The surface this nanobody covers, on a bacterial OmpR/PhoB-type domain-containing protein, is made of helices and neighboring loops. Lysines and an arginine give it positive charge, while a tryptophan and a leucine offer hydrophobic footing.

Target sequence: MTKQEIKLLKYFVENEGRVIPRSELLEKIWGLPGHINTRAPDQFIRRLRKTFEPDPAQPKYFLTIRDAGYRFVSDTETS

Starting nanobody: QVQLVESGGGLVQAGGSLRLSCAASGSTFDDLNVGWYRQAPGKQRDFLAVIPDDGYEIYADSVKGRFTISRDNAKNTAYLQMNSLKVEDTAVYYCAAFDLFYDGPMYWGQGTQVTVSS

In silico complex, binder last:
Amino acid sequence: MTKQEIKLLKYFVENEGRVIPRSELLEKIWGLPGHINTRAPDQFIRRLRKTFEPDPAQPKYFLTIRDAGYRFVSDTETS
Amino acid sequence: QVQLVESGGGLVQAGGSLRLSCAASGSTFDDLNVGWYRQAPGKQRDFLAVIPDDGYEIYADSVKGRFTISRDNAKNTAYLQMNSLKVEDTAVYYCAAFDLFYDGPMYWGQGTQVTVSS
Repeated sequence: MTKQEIKLLKYFVENEGRVIPRSELLEKIWGLPGHINTRAPDQFIRRLRKTFEPDPAQPKYFLTIRDAGYRFVSDTETS
Repeated sequence: QVQLVESGGGLVQAGGSLRLSCAASGSTFDDLNVGWYRQAPGKQRDFLAVIPDDGYEIYADSVKGRFTISRDNAKNTAYLQMNSLKVEDTAVYYCAAFDLFYDGPMYWGQGTQVTVSS
């Protein structure tokens, strides 16, 4: 994993359960103004899914919350 | 601590090109997102471009297609290639760095003047 990906992962783990807006990710993880038009957060979420999801097309841990951002959960109903 | 020094600014005709350099010292260069901002007189500092450790470049819409950011980790240096320059690109250009391991403020260079004449 790249250092940028590790910083993103750590932030999600530290904020488990909270919906994190894309603007917040840009500011906290990239150090950019939150309004910058870029797909960088979305592309990096895709990379995390490829690494950690059993099926990246049907994510269980790194969830898209439409029009709000992304959410990490570690507690899935597996039992 | 990180120290950033910009160079390569100057006077250039509209439509011309200029390459800015940002030399970094005082920290591990590979741990930094390095980027460029500019500030025109009487205006706020504007984001232009950033290049993270993996080389995934991010550009402001206003310069996309005209400016190219790059980095040379062996030389601890980042570059901004500016093409098709316009009078409105006249500003002080700042190098900036953001540490990928430590939470903290952006580091800023002292700036280099770019003046685009018609």

All structures and binding effects here are model predictions, not experimental findings. Residues are numbered sequentially along each chain, not by an antibody scheme. Each trial changes the template, meaning the best design so far.

The first trial changes the binder's Tyr56 to Asp and Met106 to Lys. Tyr56, in CDR2, rests against the target's Ala40, Gln43 and Phe44, and Met106, in CDR3, against its Gly31. This variant's predicted binding is far weaker than the template's. It has no reliable docked position, so new contacts cannot be read. Losing the ring, adding the charges, or both could be responsible.

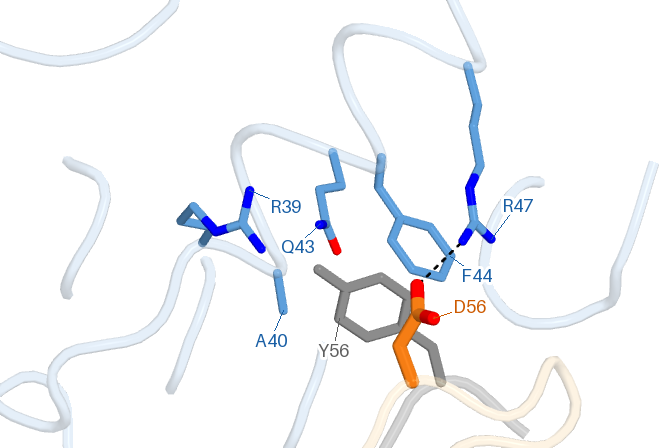
Tyr56 to Asp near the target's Ala40, Gln43 and Phe44, with the old side chain gray, the new one orange and target residues blue. In every panel, a dashed line is a polar contact in that particular model; the text goes by what most predictions agree on, which may be fewer bonds.

Next come Asn33 to Ala, Asp53 to Asn and Phe98 to Ile. Asn33, in CDR1, hydrogen-bonds to the target's Gln4, and Asp53, in CDR2, to the backbone of its Lys3 and Gln4. Phe98, in CDR3, touches target Lys7 and Lys28 through Gly31. The binder likely ranks far below the template. Its placement is uncertain, and no single change can be blamed.

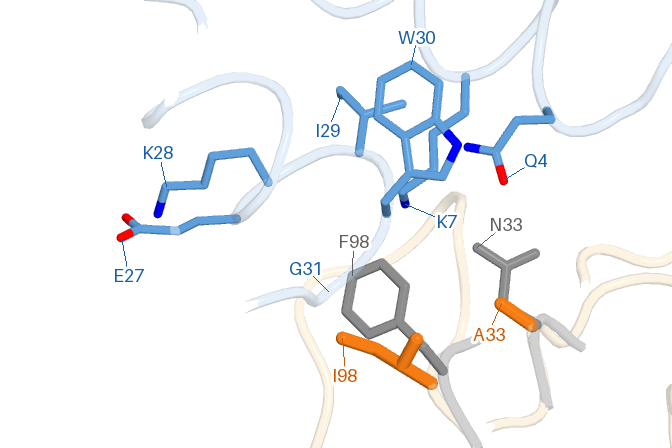
Phe98 to Ile and Asn33 to Ala, laid onto the earlier pose, near target Gln4, Lys7 and Trp30.

Another trial pairs Phe101 to Tyr with Met106 to Lys, at CDR3 positions touching the target's Lys3 and Gly31, respectively. It seems this variant binds much less strongly than the template. No dependable complex emerges, and the lysine it shares with the first trial becomes a suspect.

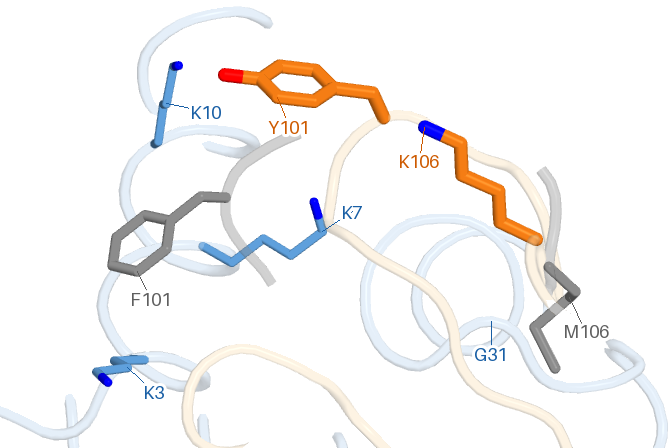
Phe101 to Tyr and Met106 to Lys, laid onto the earlier pose, near target Lys3 and Gly31.

Met106 to Lys is then tried alone, replacing the methionine beside the target's Gly31. Predicted binding is greatly weakened, and the binder cannot be placed with confidence. A positive charge may be unwelcome facing this lysine-rich surface. Since this change suffices, the earlier losses say little about its companions.

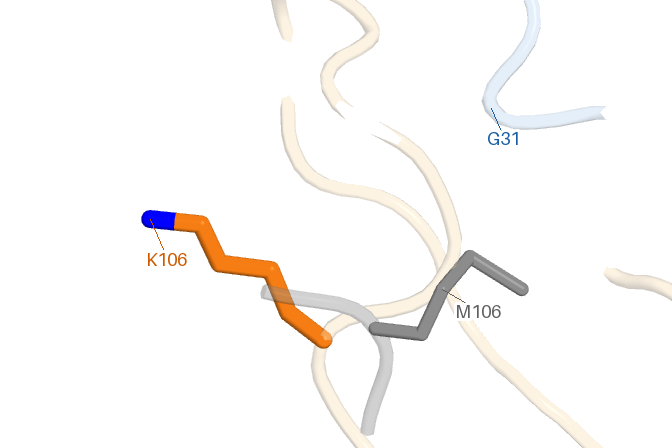
Met106 to Lys, laid onto the earlier pose, beside target Gly31.

The next trial changes Pro52 to Thr and Leu100 to Phe. Pro52, in CDR2, touches the target's Gln4, and Leu100, in CDR3, its Lys3 and Gln4. Expected affinity goes down sharply, with no trustworthy binding geometry. A larger ring or a branched threonine might crowd the area around Gln4, but their effects are not separated.

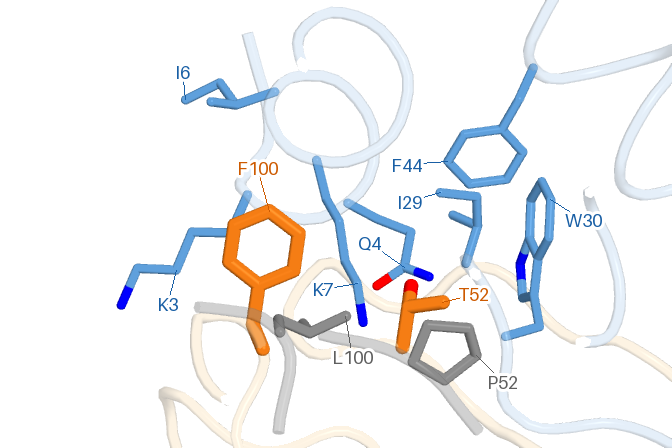
Leu100 to Phe and Pro52 to Thr near target Lys3 and Gln4.

Tyr56 to Phe is now combined with Tyr59 to Glu, both in CDR2. Tyr56 lies against the target's Ala40, Gln43 and Phe44, while Tyr59 only grazes its Ile36 and Asn37. Computed binding is far weaker than the template's, and the docking is unresolved. Trading a ring for a charge is the more drastic change, though this trial cannot single it out.

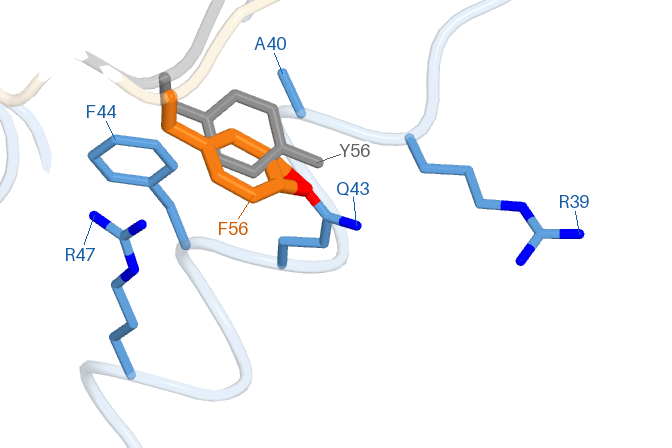
Tyr56 to Phe near target Ala40, Gln43 and Phe44.

Phe98 to Leu shrinks the residue that spans the target's Lys7 and Lys28 through Gly31. With this change, the binder likely ranks above the template. Leucine keeps only the contacts with Lys7 and Trp30, and hydrogen bonds are lost from the binder's Asp30 backbone to target Lys3 and from its Asp61 to target Asn37. These contacts do not explain the gain, although a smaller hydrophobic side chain may fit more comfortably. Leu98 is carried forward.

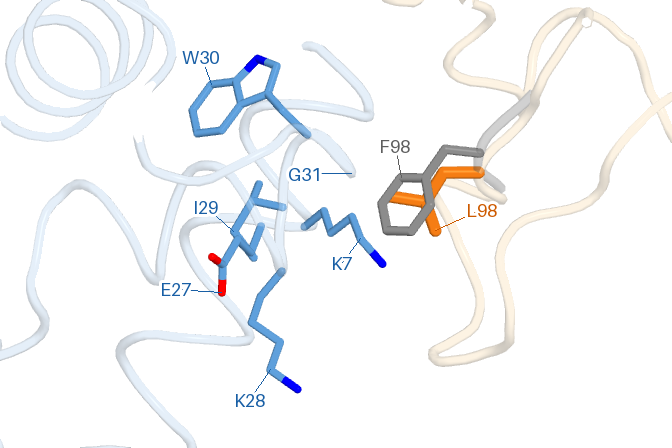
Phe98 to Leu near target Lys7, Ile29, Trp30 and Gly31.

The following trial changes Asp31 to Tyr and Pro52 to Ser. Asp31, in CDR1, forms a salt bridge with the target's Lys3, and Pro52 touches its Gln4. This variant is predicted to bind much more strongly than the template. Tyr31 lies against Lys3, Ser52 still meets Gln4, and the binder's Asp61 regains its hydrogen bond to target Asn37. A ring covering the lysine's hydrocarbon stem may be worth more than an exposed salt bridge, and serine may relax CDR2. The credit cannot be divided, and both changes join the template.

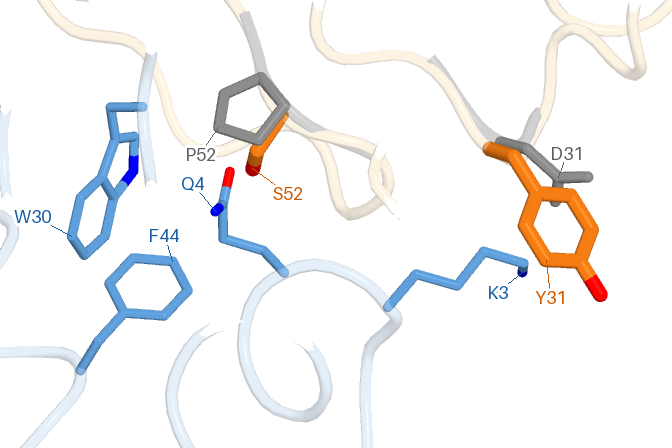
Pro52 to Ser and Asp31 to Tyr near target Lys3 and Gln4.

Tyr31 to Asp, Asn33 to Asp and Met106 to Lys follow, at positions contacting the target's Lys3, Gln4 and Gly31, respectively. When they are introduced, modelled binding is severely weakened. No convincing complex forms. Lys106 has already proved costly alone, so the aspartates cannot be judged here.

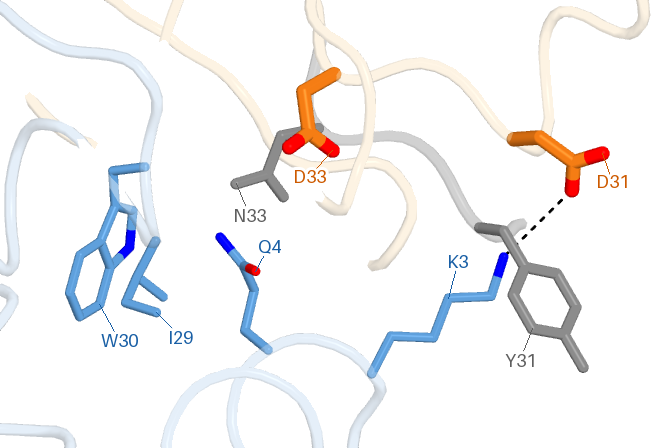
Asn33 to Asp and Tyr31 to Asp near target Lys3 and Gln4.

The next changes are Asn33 to Asp, Asp99 to Ser and Asp103 to Glu. Asn33 hydrogen-bonds to the target's Gln4. In CDR3, Asp99 reaches target Lys7 through a backbone hydrogen bond, and Asp103 forms a salt bridge with that lysine while lying near target Glu14. Predicted affinity falls steeply, and the binder's position becomes unclear. A longer glutamate might meet more repulsion from Glu14, but any of the changes could be responsible.

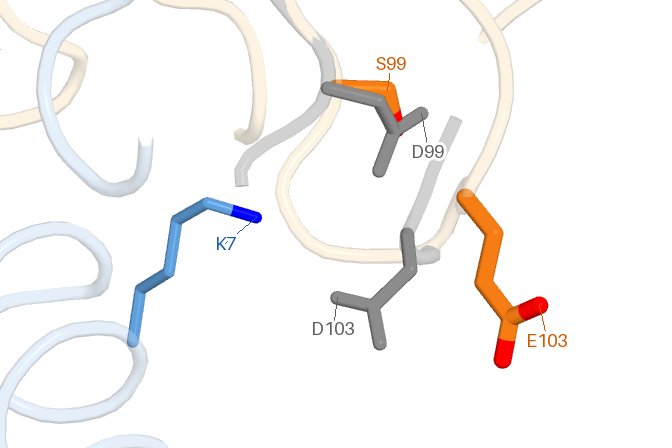
Asp103 to Glu and Asp99 to Ser, laid onto the earlier pose, beside target Lys7.

Asp54 to Leu is tried with Asp99 to Tyr and Asp103 to Glu. Asp54, in CDR2, touches the target's Thr2 and forms a salt bridge with its Arg47, close to its Glu5. The other aspartates engage target Lys7. Binding is computed to be far weaker than the template's, without a credible docking. Removing negative charge opposite a basic surface is one plausible cause.

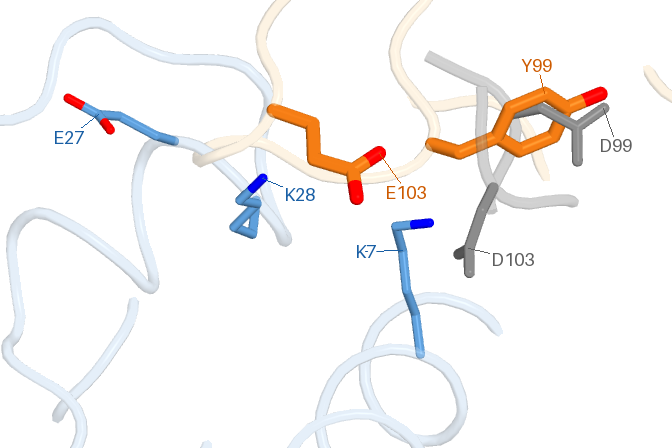
Asp99 to Tyr and Asp103 to Glu, laid onto the earlier pose, near target Lys7 and Lys28.

Another trial combines Asn33 to Gly, Val50 to Tyr and Tyr56 to Phe. Asn33 bonds to the target's Gln4, Val50 in CDR2 touches its Leu32, and Tyr56 meets its Ala40, Gln43 and Phe44. The binder likely ranks above the template. Gly33 makes no lasting contact, but Tyr50 now hydrogen-bonds to Gln4 and lies against Gln4, Trp30 and Leu32. Phe56 keeps the old contacts. Glycine may make room for a tyrosine that takes over its predecessor's polar role and adds hydrophobic cover. All three changes are carried forward.

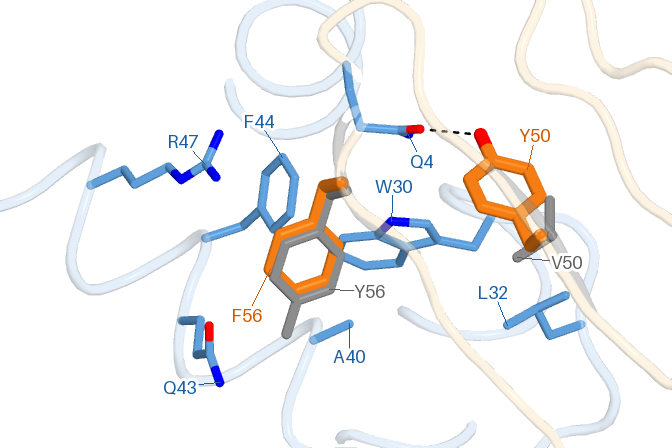
Tyr56 to Phe and Val50 to Tyr near target Gln4, Trp30, Leu32 and Phe44.

Next are Tyr50 to Phe, Asp53 to Phe and Leu98 to Pro. Tyr50 bonds to the target's Gln4, Asp53 to the backbone of its Lys3 and Gln4, and Leu98 touches its Lys7 and Trp30. It seems this variant binds far less strongly than the template, and its placement is doubtful. Neither phenylalanine can supply the former hydrogen bonds, and proline may distort CDR3.

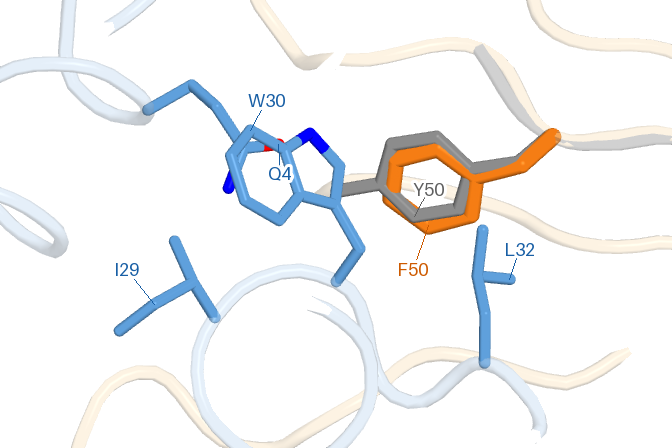
Tyr50 to Phe, laid onto the earlier pose, near target Gln4, Trp30 and Leu32.

Met106 to Thr shortens the side chain touching the target's Gly31. Predicted binding is left essentially unchanged, and the template keeps methionine. Threonine makes no persistent target contact, so the Gly31 contact appears dispensable. The earlier loss with lysine therefore probably reflects what lysine adds, such as its charge.

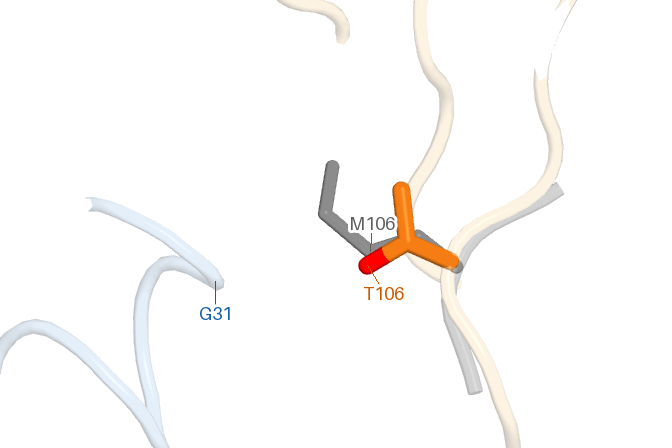
Met106 to Thr beside target Gly31.

Asp53 to Leu is combined with Leu98 to Met and Asp103 to Ser. Asp53 bonds to the target's backbone at Lys3 and Gln4, Leu98 touches its Lys7 and Trp30, and Asp103 pairs with its Lys7. Expected affinity drops heavily, leaving no well-defined complex. Losing both carboxylates may remove polar anchors, although methionine could also contribute.

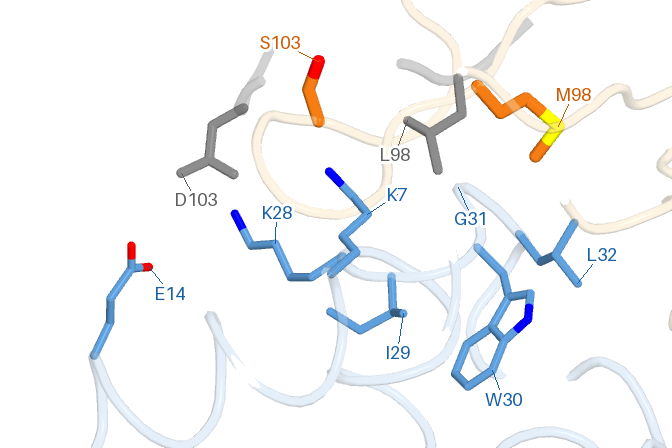
Leu98 to Met and Asp103 to Ser, laid onto the earlier pose, near target Lys7, Glu14 and Trp30.

Phe56 to Tyr restores a hydroxyl to the ring against the target's Ala40, Gln43 and Phe44. Predicted binding is on par with the template's, so Phe56 stays. Tyrosine touches the same residues, suggesting the hydroxyl matters little. This points to Tyr59 to Glu as the likelier cause of that earlier loss, and to Gly33, Tyr50 or both as the source of the gain that accompanied Phe56.

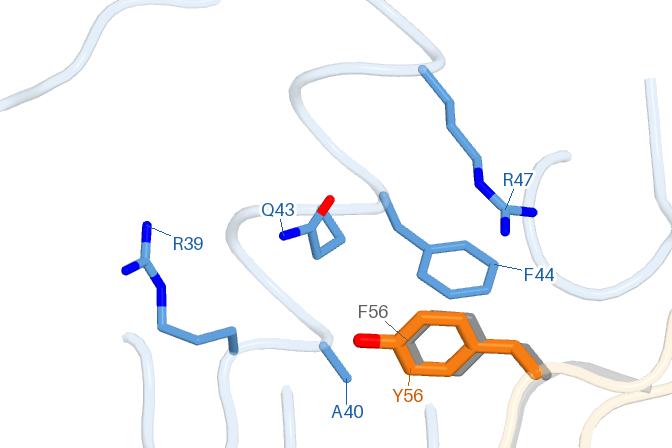
Phe56 to Tyr near target Ala40, Gln43 and Phe44.

The best design overall carries Tyr31, Gly33, Tyr50, Ser52, Phe56 and Leu98. It has a confidently modelled interface and is predicted to bind far better than the starting nanobody.

Final nanobody: QVQLVESGGGLVQAGGSLRLSCAASGSTFDYLGVGWYRQAPGKQRDFLAYISDDGFEIYADSVKGRFTISRDNAKNTAYLQMNSLKVEDTAVYYCAALDLFYDGPMYWGQGTQVTVSS

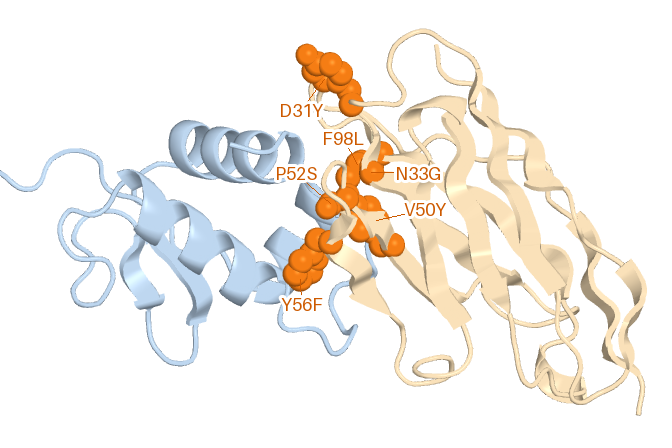
The final complex, with the target pale blue, the binder pale orange and side chains that differ from the start as orange spheres.

Against this target, the predictions favor hydrophobic cover around its Trp30 and Leu32, supplied by the binder's Phe47, Tyr50, Ile58 and Leu98, with leucine preferred to phenylalanine at 98. Either phenylalanine or tyrosine at binder position 56 suits the target's Ala40, Gln43 and Phe44. Around target Lys3 and Gln4, the favored pairs are Tyr31 with Ser52, and a hydrogen-bonding Tyr50 with Gly33, alongside the retained Leu100.

The predictions also favor keeping the binder's aspartates: Asp53 for the target's backbone, Asp54 for its Arg47, and Asp99 and Asp103 for its Lys7. Every variant altering them fares much worse, though always with other changes present. Binder position 106 tolerates neutral methionine or threonine. Lysine there is the clearest thing to avoid, and glutamate at binder position 59 also deserves caution.